The starting design is a 112-residue nanobody set against a largely helical surface of a DUF2203 family protein from a Chloroflexota bacterium. All structures and changes in binding described here are computer predictions, not measurements.

Target sequence: MPSDLASRIERFAEMAEDLEAYLDERAELVELFIRRELIEDALRAGAELAAADRARLDAADAKLLRRRRRLLRRFPELFEDRPADVPRVYWWWYLDEGPRVREEPVAGAKER

Starting nanobody: EVQLVESGGGLVQAGGSLRLSCVASGIITDDNYMAWYRQPPGNERDWVATIFKRRTYYADSVKGRFTVSRDNAKNTLYLQMNSLEPEDTATYYCWDLSRRIWGQGTLVTVSS

Folding the sequences together gives this model.
Amino acid sequence: MPSDLASRIERFAEMAEDLEAYLDERAELVELFIRRELIEDALRAGAELAAADRARLDAADAKLLRRRRRLLRRFPELFEDRPADVPRVYWWWYLDEGPRVREEPVAGAKER
Amino acid sequence: EVQLVESGGGLVQAGGSLRLSCVASGIITDDNYMAWYRQPPGNERDWVATIFKRRTYYADSVKGRFTVSRDNAKNTLYLQMNSLEPEDTATYYCWDLSRRIWGQGTLVTVSS
């Protein structure tokens, strides 16, 4: 299980590192975002993460935030037509709400 | 080992409809990322539609005409294709990201 999560993070980070290559088609961004959901679900279920893997995940997350405007411009429909039931904990789906979407969403204020 | 088997392809006139099925030999759940891809003759495999949990995503070329759905009790993924056009002619493949497996494909030919 721990090695499986590390493998998922490595793959996610590789895709995020070459984000421009993955911005050619909507399917690739959708896949990237869903891979991140699966990582988040494992972490929230109690999976532990070695420091190196956490650093890798944090760097990939930071890359998404740095590229948010480009993602919004390239695939605006993913954010405009976002299904209503996507949890706010999956902040990468909410990049349209601003550059601090990961930092600002607090229970109550953004749950709507 | 789990296998995916597509069926429902065939010859159809432009404007017609077809429903493709993809039966998995193992259990599928809402946590499986499953998708339809297609490969037109002499071309690369192109993304068509994705389903994950209750969320669906579509390529621009099929949005509004195609519907992906899933019946987990039957281990089956569906693609309802309406208003078919000659450019929809392709071999259609089922993809399960969680298992990293492809189906064998089913040929759809749309005549004018």

Residues are numbered sequentially along each chain, without an antibody numbering scheme. The nanobody's CDR2 loop supplies much of the contact. Its Phe52 lies against the target's Ile34, Glu37 and Leu38, and its Tyr57 against the target's Val30 and Trp93. Binder Lys53 forms salt bridges with target Glu37 and Asp41, while binder Arg55 also pairs with that glutamate. From CDR1, Tyr33 touches target Glu31 and Ile34, and from CDR3, Leu97 meets target Arg35.

Each round alters the best design so far, called the parent.

## Round 1: Arg55Tyr

With Arg55Tyr in CDR2, the nanobody is expected to be a much weaker binder. The arginine pairs with target Glu37 and rests against target Pro83 and Val86. Tyrosine cannot form that salt bridge, which may be why no reliable binding arrangement emerges. The parent stays.

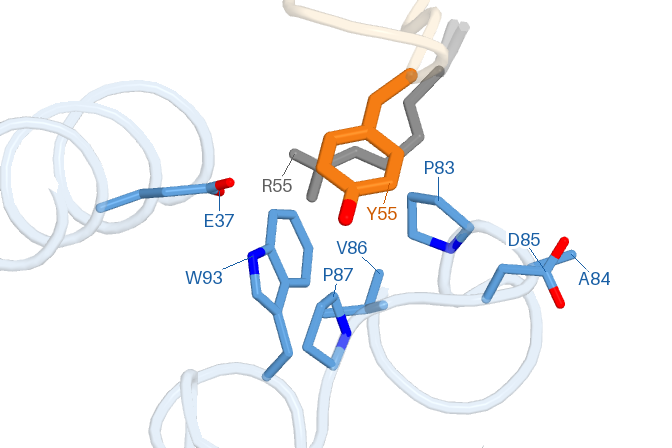
Arg55Tyr near target Glu37, Pro83 and Val86, with the old side chain gray, the new one orange and target residues blue. These views use one predicted model apiece and draw its polar contacts as dashes; only those that persist from model to model count as bonds in the text.

## Round 2: Phe52Val, Lys53Phe and Tyr57Ala

Combining Phe52Val, Lys53Phe and Tyr57Ala gives what is expected to be a far weaker binder, and the set is dropped. CDR2 loses both rings that cover the target's hydrophobic patches, plus the lysine serving target Glu37 and Asp41. The variant cannot be placed with confidence, and no single replacement can be blamed.

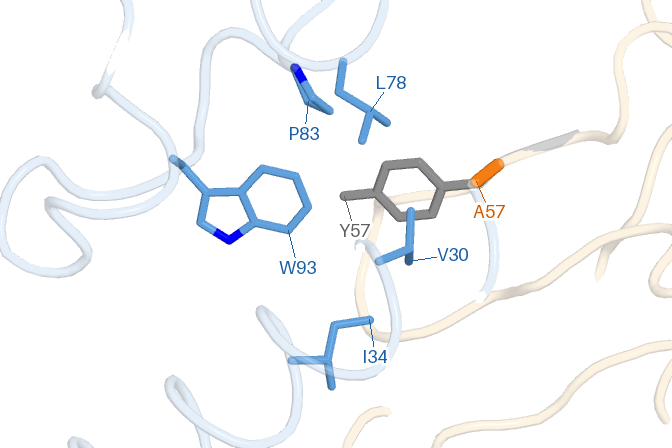
Tyr57Ala near target Val30 and Trp93, with the variant laid onto the parent's pose.

## Round 3: Ser98Glu

Ser98Glu, in CDR3, is expected to make a stronger binder. The serine has no lasting hold on the target, whereas glutamate forms a salt bridge with target Arg8 and leans against target Leu38. Its extra reach and negative charge probably both help. This becomes the parent.

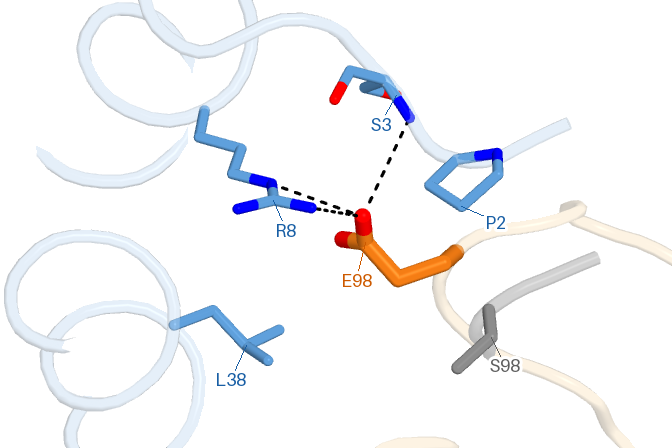
Ser98Glu beside target Arg8 and Leu38.

## Round 4: Asp31Leu, Tyr57Phe and Arg100Asp

The variant carrying Asp31Leu, Tyr57Phe and Arg100Asp is expected to be a stronger binder, and all three are carried forward. Binder Asp31 sits near target Asp41, and binder Arg100 near target Arg11. Neither new residue engages the target consistently, so any benefit there may be relief from repulsion. Phe57 keeps the contacts with target Val30 and Trp93 and adds Leu78. The credit cannot be divided.

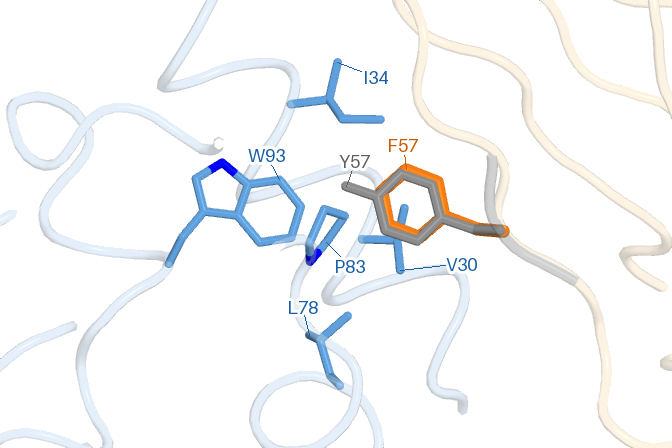
Tyr57Phe among target Val30, Leu78 and Trp93.

## Round 5: Phe52Leu, Phe57Tyr and Glu98Thr

Together, Phe52Leu, Phe57Tyr and Glu98Thr are expected to yield a much weaker binder. The set removes the ring lying over target Ile34 and Leu38, restores a hydroxyl at binder position 57, and gives up the charge paired with target Arg8. With no trustworthy pose to inspect, the cause stays open, and the parent is retained.

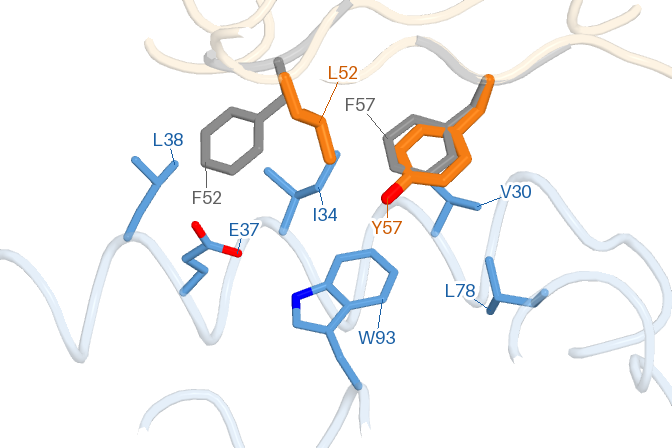
Phe57Tyr and Phe52Leu near target Val30, Ile34, Leu38 and Trp93, with the variant laid onto the parent's pose.

## Round 6: Leu97Trp

A weaker binder is expected from Leu97Trp in CDR3, so leucine stays. The leucine touches target Glu31; tryptophan instead spreads over target Ile34, Arg35 and Leu38 and makes a backbone hydrogen bond to that arginine. Meanwhile, binder Lys53 loses its links to target Glu37 and Tyr90. The bulky ring seems to win contacts at the expense of others.

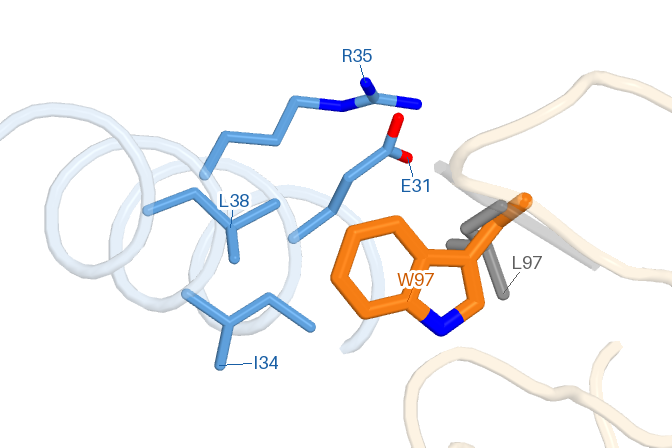
Leu97Trp beside target Glu31, Ile34, Arg35 and Leu38.

## Round 7: Phe57Leu, Tyr58Phe and Arg99Tyr

With Phe57Leu, Tyr58Phe and Arg99Tyr, the design is expected to be a weaker binder and is set aside. Leu57 keeps target Val30 but trades Leu78 and Trp93 for Pro83. Phe58 preserves the backbone hydrogen bond to target Arg26, and Tyr99 reaches target Pro2. Binder Phe52 also slips off target Glu37 and Leu38, so poorer CDR2 packing is a plausible cause.

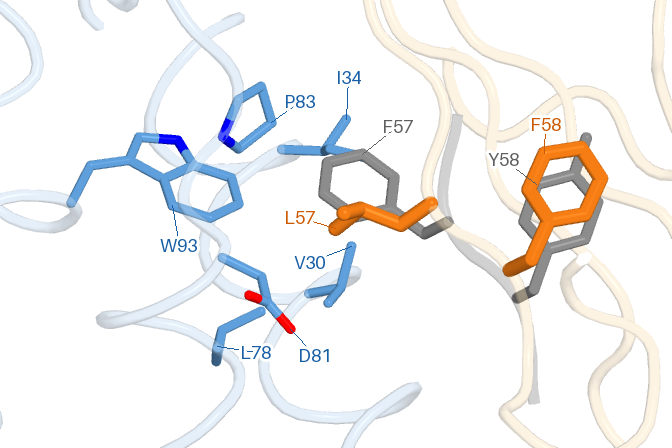
Phe57Leu and Tyr58Phe with target Val30, Leu78, Pro83 and Trp93.

## Round 8: Lys53Glu

Lys53Glu is expected to leave the nanobody a far weaker binder. The lysine bridges target Glu37 and Asp41 and hydrogen-bonds to target Tyr90. Glutamate keeps none of this, and its negative charge is probably unwelcome beside the acidic pair. The lysine stays.

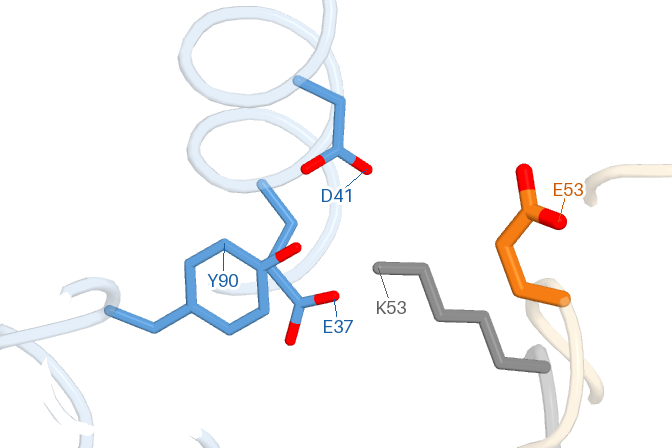
Lys53Glu near target Glu37, Asp41 and Tyr90.

## Round 9: Arg55Lys

After Arg55Lys, the design is expected to be about as strong a binder as the parent, which is kept. The pose shifts: Lys55 pairs with target Asp81 instead of Glu37, still touching Pro83, while binder Lys53 lets go of target Asp41 and Tyr90. Set beside the tyrosine result, this suggests that position 55 needs positive charge but can change partners.

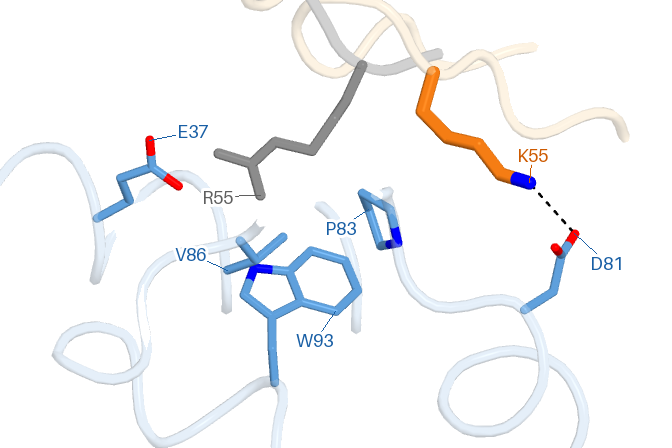
Arg55Lys among target Glu37, Asp81, Pro83 and Val86.

## Round 10: Glu98Arg

The Glu98Arg variant is expected to be a much weaker binder and is discarded. Arginine reaches target Leu38, but the salt bridge with target Arg8 gives way to two neighboring positive charges. That repulsion likely outweighs the packing.

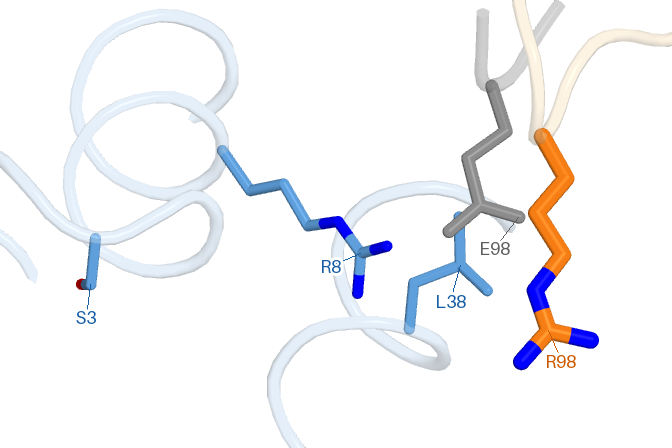
Glu98Arg beside target Arg8 and Leu38.

## Round 11: Phe57Leu, Leu97Ala and Glu98Ser

Phe57Leu, Leu97Ala and Glu98Ser together are expected to produce a weaker binder, leaving the parent in place. In a shifted pose, Leu57 retains target Trp93 and meets Asp81 but leaves Val30 and Leu78. Ala97 only grazes the target, and Ser98 offers target Arg8 a backbone hydrogen bond in place of a salt bridge. Any of these smaller side chains could contribute.

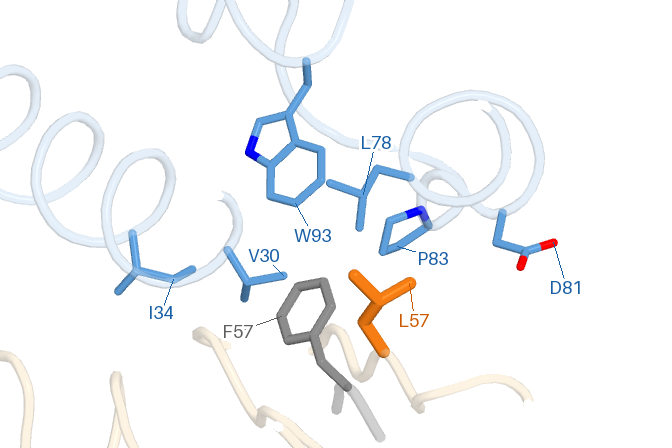
Phe57Leu near target Val30, Leu78, Asp81 and Trp93.

## Round 12: Tyr33Trp, Thr50Trp and Phe52Arg

Introducing Tyr33Trp, Thr50Trp and Phe52Arg is expected to make a far weaker binder, and none is kept. Trp33 touches target Ile34 and Leu38 as tyrosine does, and Trp50 covers more of that helix than threonine. Arg52 abandons the hydrophobic contacts to pair with target Glu37 and Asp41, while binder Lys53 loses its bridge to that glutamate. Crowding, competition for the acids or the missing phenyl ring could each be responsible.

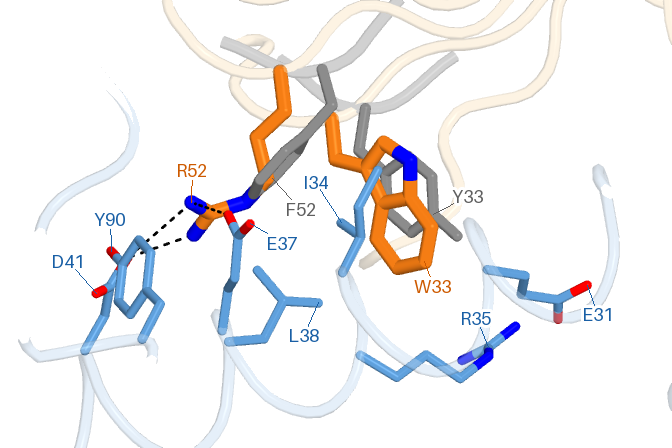
Phe52Arg and Tyr33Trp along target Ile34, Glu37, Leu38 and Asp41.

## Round 13: Asn32Trp

With Asn32Trp in CDR1, the nanobody is expected to be neither a stronger nor a weaker binder. Neither side chain settles against the target, so the added ring apparently has nothing to grip. The parent stands.

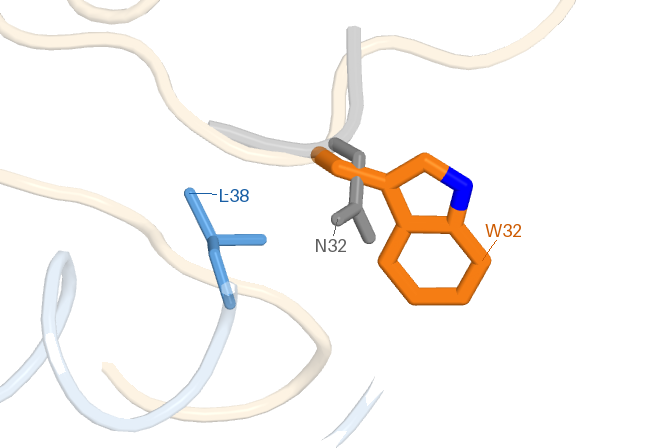
Asn32Trp with target Leu38.

## Round 14: Tyr33Ala

Tyr33Ala, also in CDR1, is expected to give a stronger binder and becomes the parent. Tyrosine lies against target Ile34 and Leu38, whereas alanine just brushes Ile34. CDR3 picks up contacts: its Trp95, Leu97 and Glu98 now meet target Glu31, Ile34 and Leu38, respectively. Removing the ring may let that loop settle closer, even though binder Glu98 parts from target Arg8 and binder Lys53 from target Tyr90.

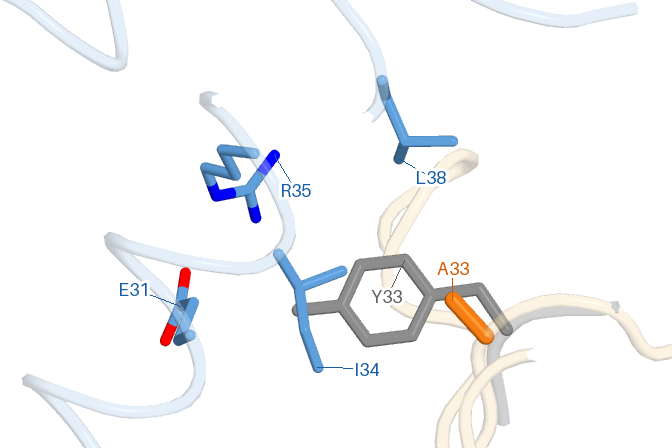
Tyr33Ala beside target Glu31, Ile34 and Leu38.

## Round 15: Phe57Tyr

On its own, Phe57Tyr is expected to give a binder of similar strength, so phenylalanine remains. Both rings contact target Val30, Leu78 and Trp93. The hydroxyl seems unimportant here, hinting that the other replacements drove the outcomes of rounds 4 and 5.

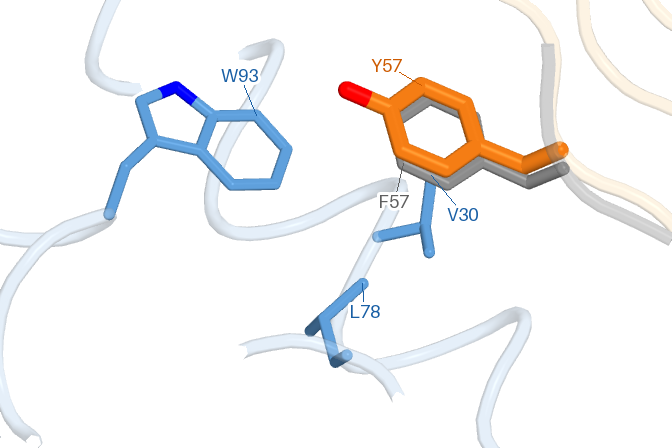
Phe57Tyr among target Val30, Leu78 and Trp93.

## Round 16: Leu97Ala

Leu97Ala alone is expected to make a much weaker binder and is not adopted. In this parent, leucine spans target Glu31, Ile34 and Arg35. Alanine offers only a backbone hydrogen bond to that arginine, and binder Glu98 loses target Leu38. Taken with the tryptophan result, this points to a site that suits a medium-sized hydrophobic side chain.

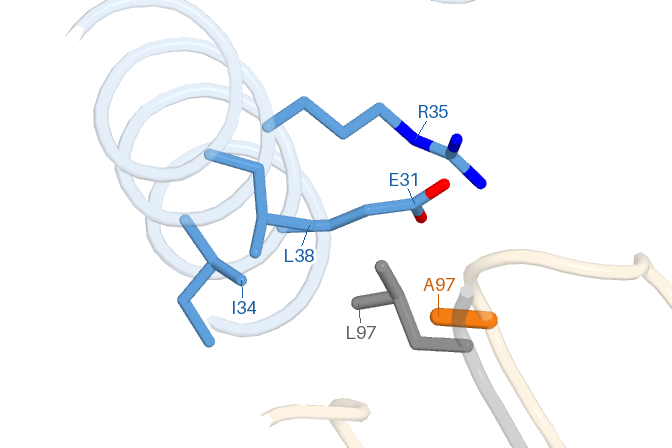
Leu97Ala beside target Glu31, Ile34 and Arg35.

## Round 17: Lys53Ile

From Lys53Ile, a weaker binder is expected, and the parent holds. Isoleucine forfeits the salt bridges to target Glu37 and Asp41 and finds no stable partner, although binder Glu98 regains target Arg8. The setback is milder than with glutamate in the earlier parent, consistent with a lost charge costing less than a reversed one.

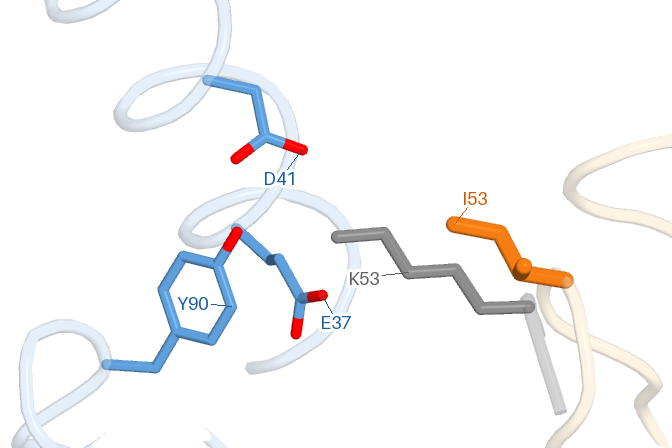
Lys53Ile near target Glu37 and Asp41.

## Round 18: Phe52Leu, Lys53Leu and Phe57Leu

The combination of Phe52Leu, Lys53Leu and Phe57Leu is expected to be a far weaker binder and is dropped. Leu52 only skims its target patch, Leu53 makes no salt bridges, and Leu57 keeps target Trp93 but exchanges Val30 and Leu78 for Pro83. The nanobody shifts, and its Tyr58 and Asp60 release target Arg26. Hydrophobic character alone apparently cannot stand in for this loop's rings and charge.

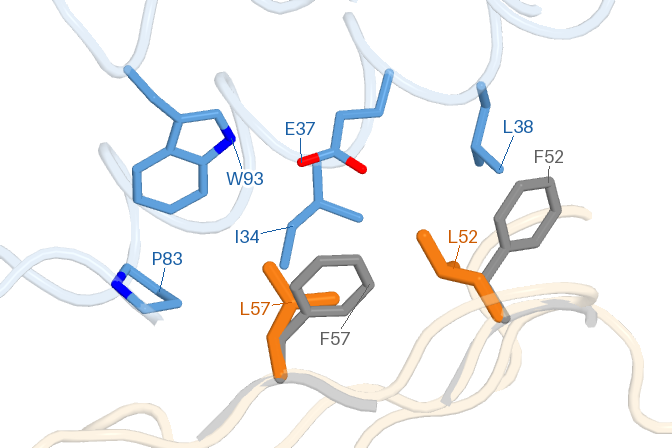
Phe57Leu and Phe52Leu near target Ile34, Leu38, Pro83 and Trp93, with the parent laid onto the new pose.

## The final design and its target

The best design comes from round 14 and carries Asp31Leu, Tyr33Ala, Tyr57Phe, Ser98Glu and Arg100Asp. It is expected to be a much stronger binder than the start, with a confidently modelled interface.

Final nanobody: EVQLVESGGGLVQAGGSLRLSCVASGIITDLNAMAWYRQPPGNERDWVATIFKRRTFYADSVKGRFTVSRDNAKNTLYLQMNSLEPEDTATYYCWDLERDIWGQGTLVTVSS

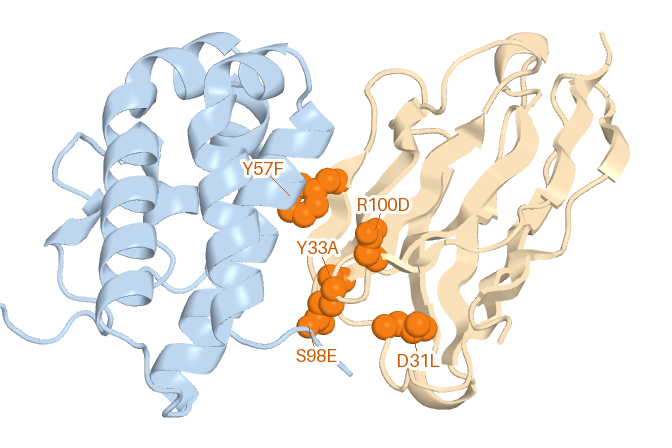
The whole final complex, with the target pale blue, the binder pale orange and side chains that differ from the start as orange spheres.

The predictions favor positive charge at binder positions 53 and 55, facing the acidic area around target Glu37 and Asp41. They also favor aromatic rings alongside: Phe52 over target Ile34 and Leu38, and Phe or Tyr at 57 against target Val30, Leu78 and Trp93. That evidence is less direct, since these rings are only ever removed along with other replacements. Binder Tyr58 and Asp60 hold target Arg26 at the edge.

In CDR3, the predictions favor leucine at 97 and glutamate at 98, with a small residue at CDR1 position 33 that appears to leave them room. They argue against removing the positive charge at 53 or 55, placing arginine at 98 near target Arg8, and making position 97 much larger or smaller.